# Side-chain changes in a minibinder against a glycosyl transferase domain

The binder covers a mixed surface on its target, a glycosyl transferase family 28 C-terminal domain-containing protein. Helices offer aromatic and aliphatic side chains, while nearby loops expose backbone groups for hydrogen bonding.

Target sequence: MIFVTVGTHEQQFDRLIQEIDKLVKEKKVKNEVFMQIGYSTYIPQYCKYKKMLNYDEMSDYIEKASVVITHGGPASFLMPIKNGKVPIVVPRQAKYGEHVNDHQVDFVKFLAKEGWGILPVYTTDDLYKTILLAEKKQFDDGIVMINENNLNFCKKLDELVNKIISKGDIKND

Starting binder, with 64 residues and two helices: HLHNKKEFREAGIGLLQNVLIRVEAIVKDFKREGISDAEAHMKAIEKVDEIFFDAFDELMKYRQ

Structure prediction before any mutation:
């Protein structure tokens, strides 16, 4: 199955939801798809959906999914990474009315450049081919359930958050 | 000095981990407001992401 989560940001993310629904309608995506759609205004016609999920629901979908597609919020895309999966991350963009700024775009570009285990998608034209890639990658990574890149990513992430919280800055490095 | 690339990368990772740790605490606060579990969880995710991006912007100021 494919799990999609767009977060709860007050602005819509219809661009992502519509493209996934279209791919299922056209039978390009044959997997069962479940979408968490938040406050988005487009209602899927060919996919199951819910507006909001609790922690247990989201954790269960992420564990069961062969492909996880998230918006560019770290609280959302870190969950599949912690589960040993490479998420497709579609950052919200200000030009589409999805966010007030491009913070998600800037951050996702940063992580991709630094070699973090995500598959960034900035235009929905790339979404279908990236889903196919993620299915192949998940199968190979499924054989190697714990790879060094995912563990290293989480460890580095933990270290930086702890340093900032405990110190306020890093002037003694 | 957050000026070198390694230290900047480490600071960004630390912010992301605190995003995850804070979600649980914030969920408890939202549950006290009488909203559903699903709404509380999703609001906590959004709140933590906002805090993360504010901190990320602060870190980017020192990248030069």
């Amino acid at each position: 199955m494919i799990f999609v989560t767009v977060g709860t940001h007050e602005q819509q993310f219809d661009r992502l939801i519509q493209e996934i629904d279209k791919l299922v309608k056209e039978k390009k995506v044959k997997n069962e798809v479940f979408m968490q759609i938040g406050y988005s205004t487009y209602i899927p016609q060919y996919c199951k959906y819910k507006k909001m999920l609790n922690y247990d629901e989201m954790s269960d979908y992420i564990e069961k999914a062969s492909v996880v597609i998230t918006h560019g919020g770290p609280a959302s895309f870190l969950m599949p990474i912690k589960n040993g999966k490479v998420p497709i991350v579609v950052p919200r963009q200000a030009k589409y009315g999805e966010h007030v700024n491009d913070h998600q775009v800037d951050f996702v570009k940063f992580l991709a450049k630094e070699g973090w285990g995500i598959l960034p998608v900035y235009t929905t034209d790339d979404l279908y081919k990236t889903i196919l890639l993620a299915e192949k990658k998940q199968f190979d990574d499924g054989i190697v359930m714990i790879n060094e890149n995912n563990l290293n990513f989480c460890k580095k992430l933990d270290e930086l958050v702890n340093k900032i919280i405990s110190k306020g800055d890093i002037k003694n490095d | 000095h957050l000026h070198n690339k390694k230290e900047f990368r480490e600071a960004g990772i630390g912010l992301l981990q605190n995003v995850l740790i804070r979600v649980e605490a914030i969920v408890k606060d939202f549950k006290r407001e009488g909203i559903s579990d699903a709404e509380a969880h999703m609001k906590a995710i959004e709140k933590v992401d906002e805090i993360f991006f504010d901190a990320f912007d602060e870190l980017m100021k020192y990248r030069q």

The binder's second helix makes most of the initial contacts, running from target Met52 and Thr8 past Pro74 to Phe107 and Phe110. All structures and effects on binding come from a model that predicts and scores the interface, and none is measured. Each variant is compared with its parent, the best design up to that point.

## I51D/R63K

I51D/R63K is superior by the score and becomes the parent. Binder Arg63, in a loop, only grazes target Phe110, whereas Lys63 forms a salt bridge with target Glu114. On the second helix, Asp51 meets target Ile164, where Ile51 had no stable partner. The charge pair is a plausible cause, but the pose shifts and neither mutation is tested alone.

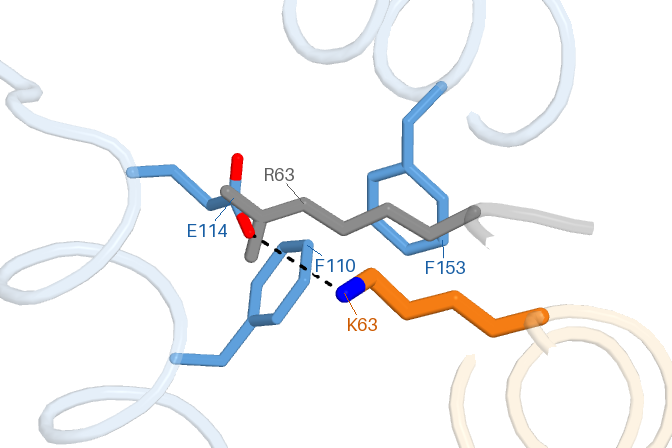
R63K near target Phe110, Glu114 and Phe153, with the old side chain gray, the new one orange and target residues blue. Here and below, any dashes link polar atoms that lie close in one sampled model; the text follows the consensus of the predictions, so the two can differ.

## F56L

F56L scores about level with the parent and is not kept. On the second helix, Phe56 touches target Phe107, Phe110, Phe153 and Leu157, while the smaller leucine retains only Phe107. The shifted pose brings binder Leu20 against target Leu78, which may compensate.

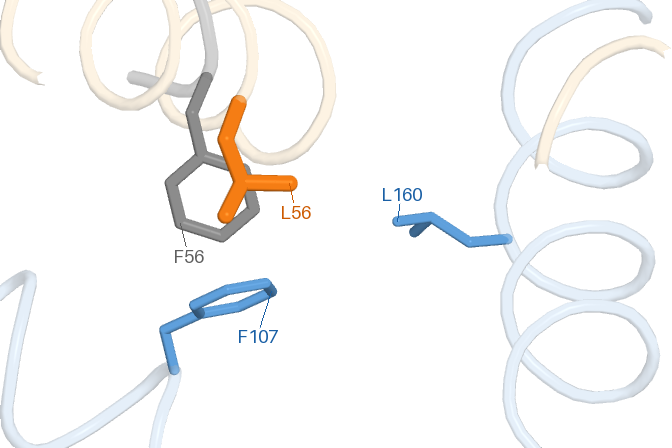
F56L beside target Phe107 and Leu160.

## D37T/M42L

D37T/M42L is inferior by the score, so the parent stays. Met42, on the second helix, lies among target Gly7, Thr8, Gln36, Met52 and Met58. Leucine keeps the backbone hydrogen bond to Thr8 and gains Leu53, but loses Gly7, Gln36 and Met58. Its branched shape may fit less well than flexible methionine, although the loop mutation also removes a faint contact with target Asn54.

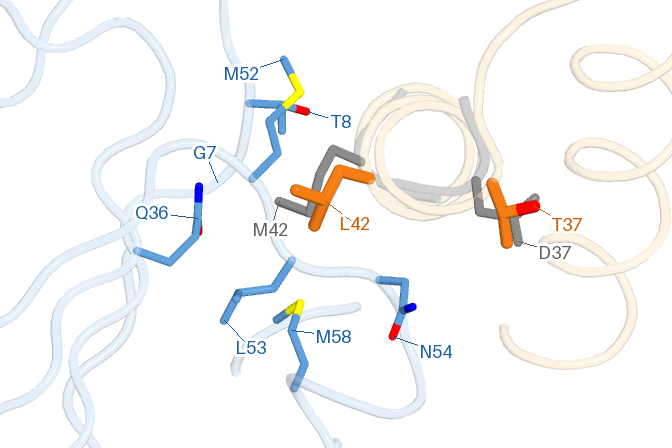
D37T/M42L among target residues including Thr8, Gln36, Met52, Asn54 and Met58.

## G12L

G12L gives a superior score and is carried forward. Gly12, on the first helix, scarcely reaches target Trp116, but leucine rests against both Trp116 and Phe110. Covering these aromatic rings with a nonpolar side chain probably explains the gain, though the pose also adjusts.

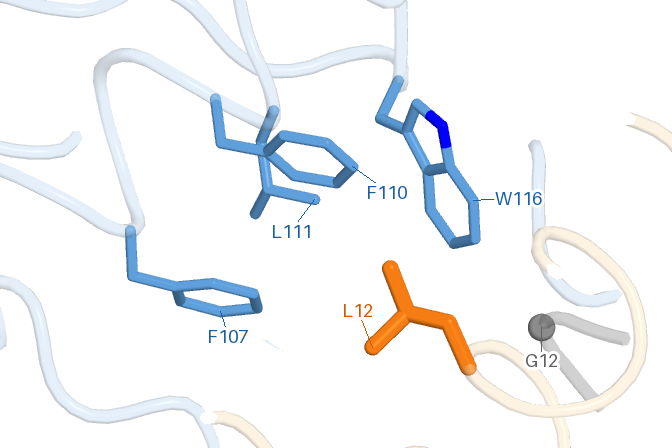
G12L with target Phe107, Phe110, Leu111 and Trp116.

## E10W/G14A

With E10W/G14A the score hardly moves, and the parent stands. On the first helix, Glu10 touches target Phe153 and Gly14 skims target Leu157. Neither replacement finds a lasting partner, so the added nonpolar surface apparently goes unused.

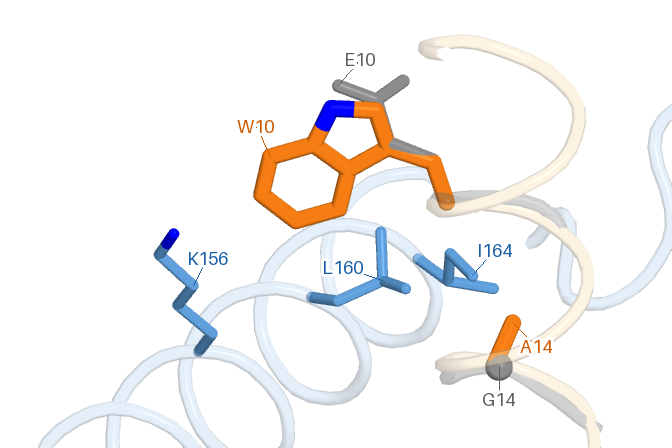
E10W/G14A with target Lys156, Leu160 and Ile164.

## E10Q/M60K

E10Q/M60K is comparable to the parent and is set aside. Gln10 gives up target Phe153, and Lys60, on the second helix, loses methionine's light touch on target Phe110. Both replacements of Glu10 suggest that its contact matters little.

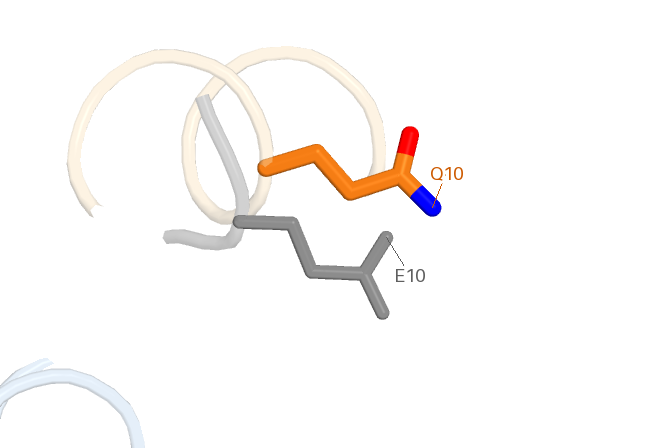
E10Q, with no target residue close enough to be drawn.

## S36D/H41E

S36D/H41E proves superior by the score and is the new parent. Loop position 36 has no stable contact before or after. On the second helix, Glu41 keeps histidine's contacts with target Asn54 and Tyr55, including the hydrogen bond to the Tyr55 backbone, but loses Leu53 and Met58. The pose shifts, placing binder Val23 and Val27 against Tyr55. This packing may supply the gain, which cannot be assigned to either mutation.

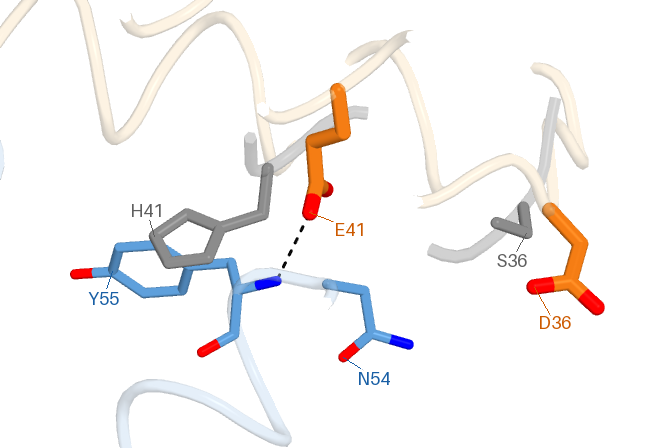
S36D/H41E with target Asn54 and Tyr55.

## R9N/L20M

R9N/L20M leaves the score essentially unchanged and is dropped. On the first helix, Asn9 loses arginine's contact with target Trp116, while Met20 keeps target Leu78 but not Lys82. Both lost contacts appear dispensable here.

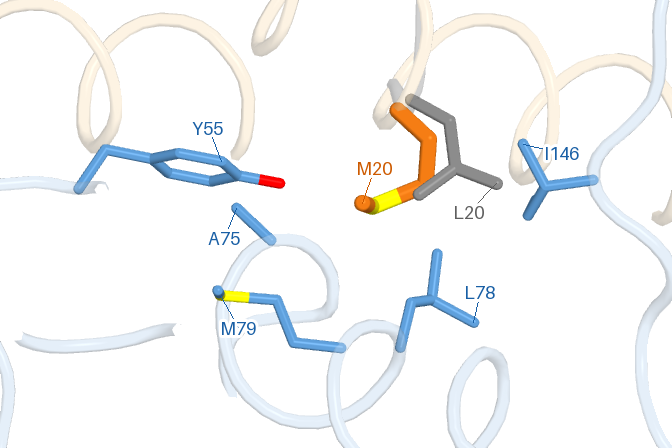
L20M with target Tyr55, Ala75, Leu78, Met79 and Ile146.

## I21R

I21R roughly ties with the parent, which is retained. Ile21, on the first helix, leans on target Ile164, whereas arginine has no settled partner in the shifted pose. That hydrophobic contact seems to contribute little.

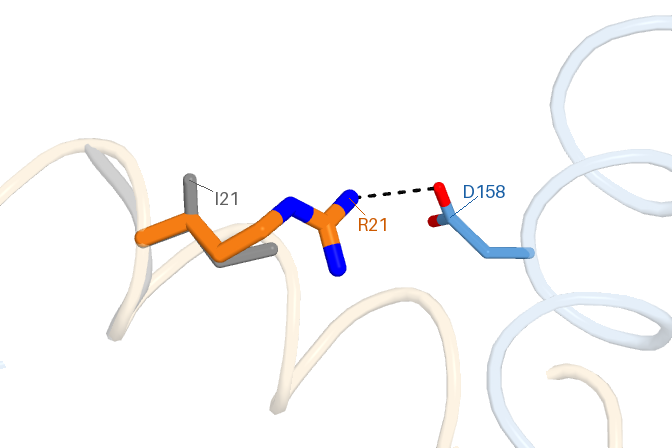
I21R near target Asp158.

## V27L/F53L

V27L/F53L yields an inferior score and is rejected. Position 27, on the first helix, still meets target Tyr55, and position 53, on the second, still meets target Pro74, His103, Gln104 and Phe107. The pose moves, however: despite new hydrogen bonds elsewhere, binder Val23 and Glu41 lose packing against Tyr55, and binder Lys31 loses its salt bridge to target Asp56. Side-chain shape may matter even when the partners stay the same.

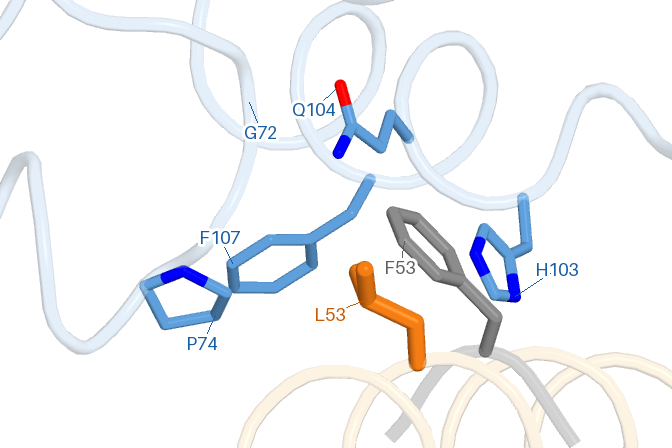
F53L with target Gly72, Pro74, His103, Gln104 and Phe107.

## H3L/I21R

H3L/I21R is superior by the score, and both mutations are kept. Arg21 again gives up target Ile164, and loop position 3 has no stable contact as histidine or leucine. Since I21R alone makes little difference, H3L or the combination is presumably responsible. The pose shifts, but the contacts do not explain the gain.

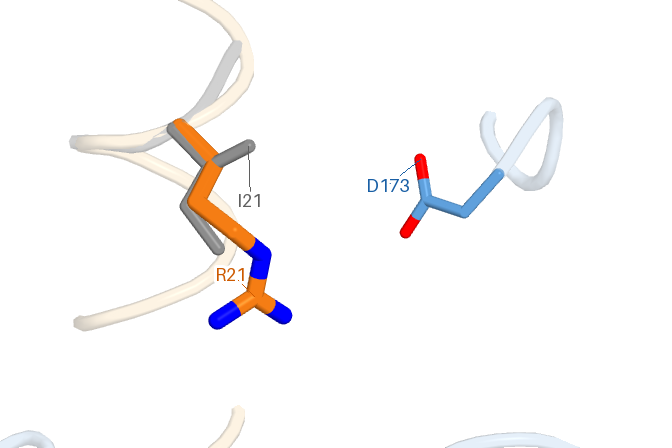
I21R near target Asp173.

## D51T

D51T scores much like its parent and is not adopted. In this parent, Asp51 no longer has a steady partner, and threonine merely brushes target Gly168 and Asp169. The position appears peripheral.

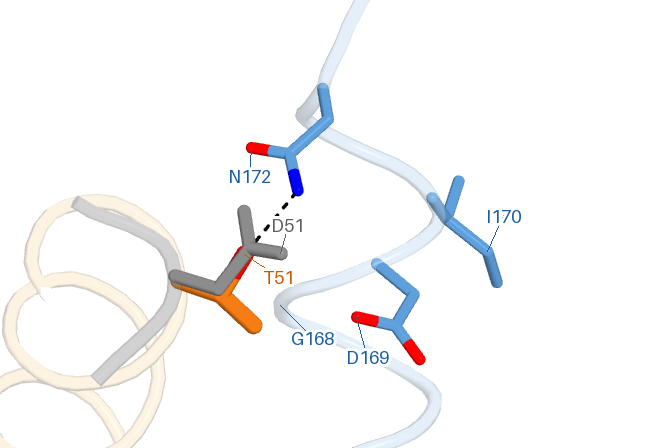
D51T with target Gly168, Asp169, Ile170 and Asn172.

## R9W/D57S

For R9W/D57S the score is about equal, so the parent remains. Trp9 adds target Phe110 and Glu114 to arginine's contact with Trp116, but binder Leu12 loses Trp116, perhaps cancelling any benefit. Position 57, on the second helix, only grazes target His103 with either residue.

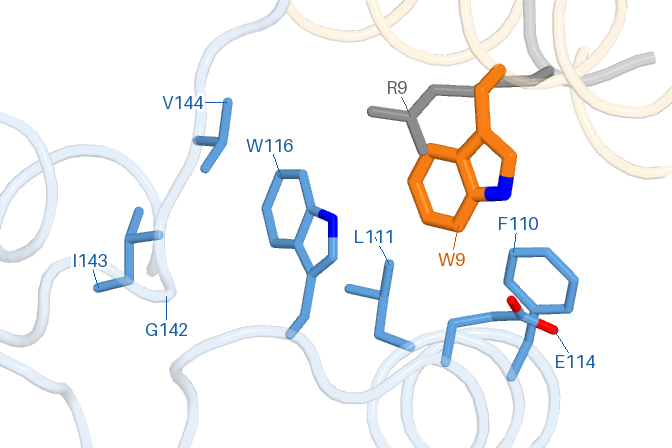
R9W among target residues including Phe110, Glu114 and Trp116.

## K31L/E58Y

K31L/E58Y is neither superior nor inferior by the score and is left behind. Leu31, on the first helix, cannot form lysine's salt bridge with target Asp56, and Tyr58, on the second, loses glutamate's contact with target Ile164. Neither interaction seems essential.

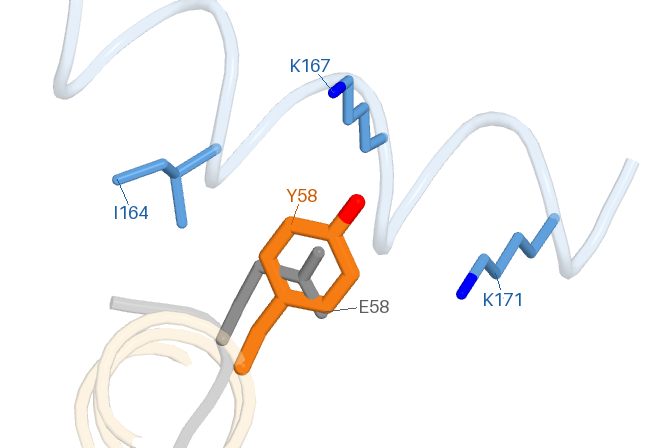
E58Y with target Ile164, Lys167 and Lys171.

## E41Q/F52L

E41Q/F52L is far inferior by the score and is discarded. Gln41 stays against target Asn54 and Tyr55 but loses the hydrogen bond to the Tyr55 backbone. Further along the second helix, Leu52 keeps target Pro74 but trades Phe107 for Val161, and the binder adopts a different pose. Losing the charged hydrogen-bond acceptor, the aromatic pairing or both may be the cause.

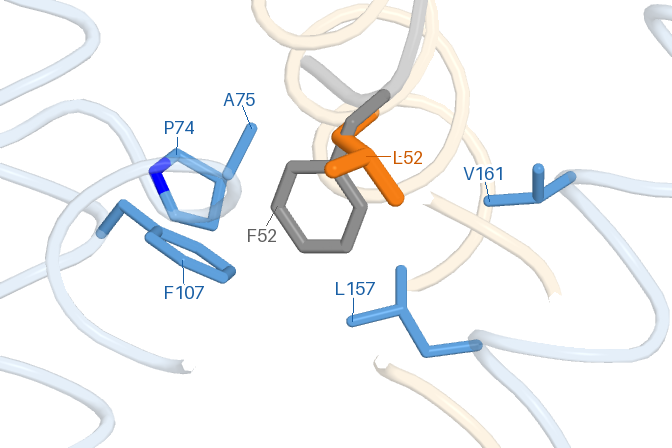
F52L with target Pro74, Ala75, Phe107, Leu157 and Val161.

## Q17N/N18S

Q17N/N18S makes no appreciable difference to the score, and the parent holds. On the first helix, position 17 exchanges faint contacts with target Ile146 and Glu148 for one with Met145, while position 18 has no stable partner either way. Shortening these polar side chains probably leaves little to lose.

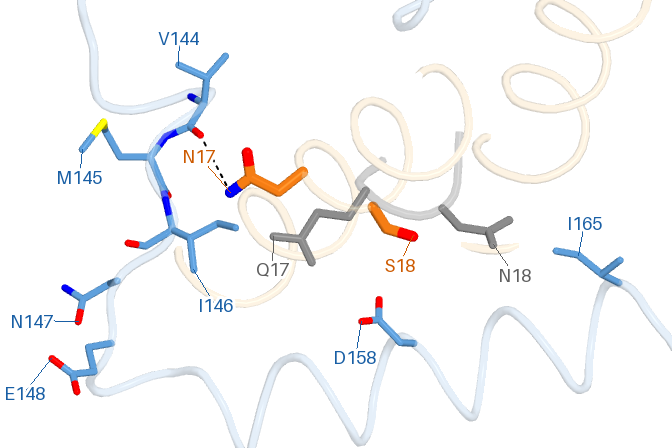
Q17N/N18S among target residues including Met145, Ile146 and Glu148.

## The resulting design and the target's preferences

The best design is H3L/G12L/I21R/S36D/H41E/I51D/R63K. It is far superior to the start by the score, and its interface is predicted with confidence.

Final sequence: HLLNKKEFREALIGLLQNVLRRVEAIVKDFKREGIDDAEAEMKAIEKVDEDFFDAFDELMKYKQ

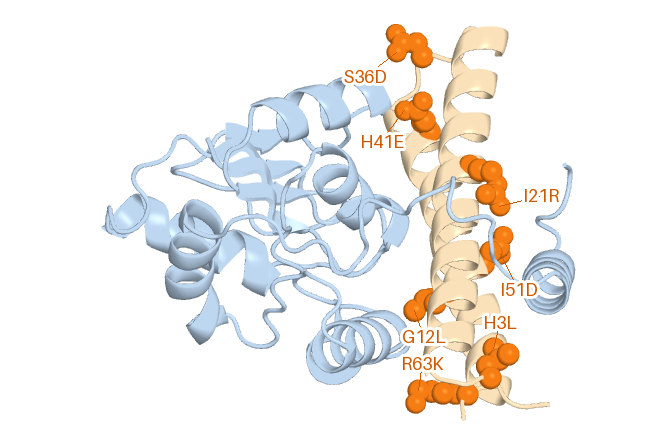
The whole final complex, with the target pale blue, the binder pale orange and side chains that differ from the start as orange spheres.

The predictions favor a nonpolar face on the binder's first helix. Leu12, the best-supported single change, covers target Phe107, Phe110 and Trp116. Binder Leu16, Val19 and Leu20 meet target Leu78, while Val23 and Val27 meet target Tyr55.

On the second helix, they favor flexible Met42 between target Thr8 and Met58, and aromatic Phe52 and Phe53 against target Pro74 and Phe107. Acidic binder residues Glu41, Glu46 and Asp49 hydrogen-bond to the target backbone, although the latter two are never varied. Binder Lys63 belongs to a favored pair, but ends up against target Phe110 without its earlier salt bridge.

The predictions argue against leucine at binder positions 27, 42, 52 and 53, threonine at 37 and glutamine at 41, with the caution that each is tested only in a pair. Variants with added aromatic bulk at binder positions 9, 10 or 58 bring no predicted benefit.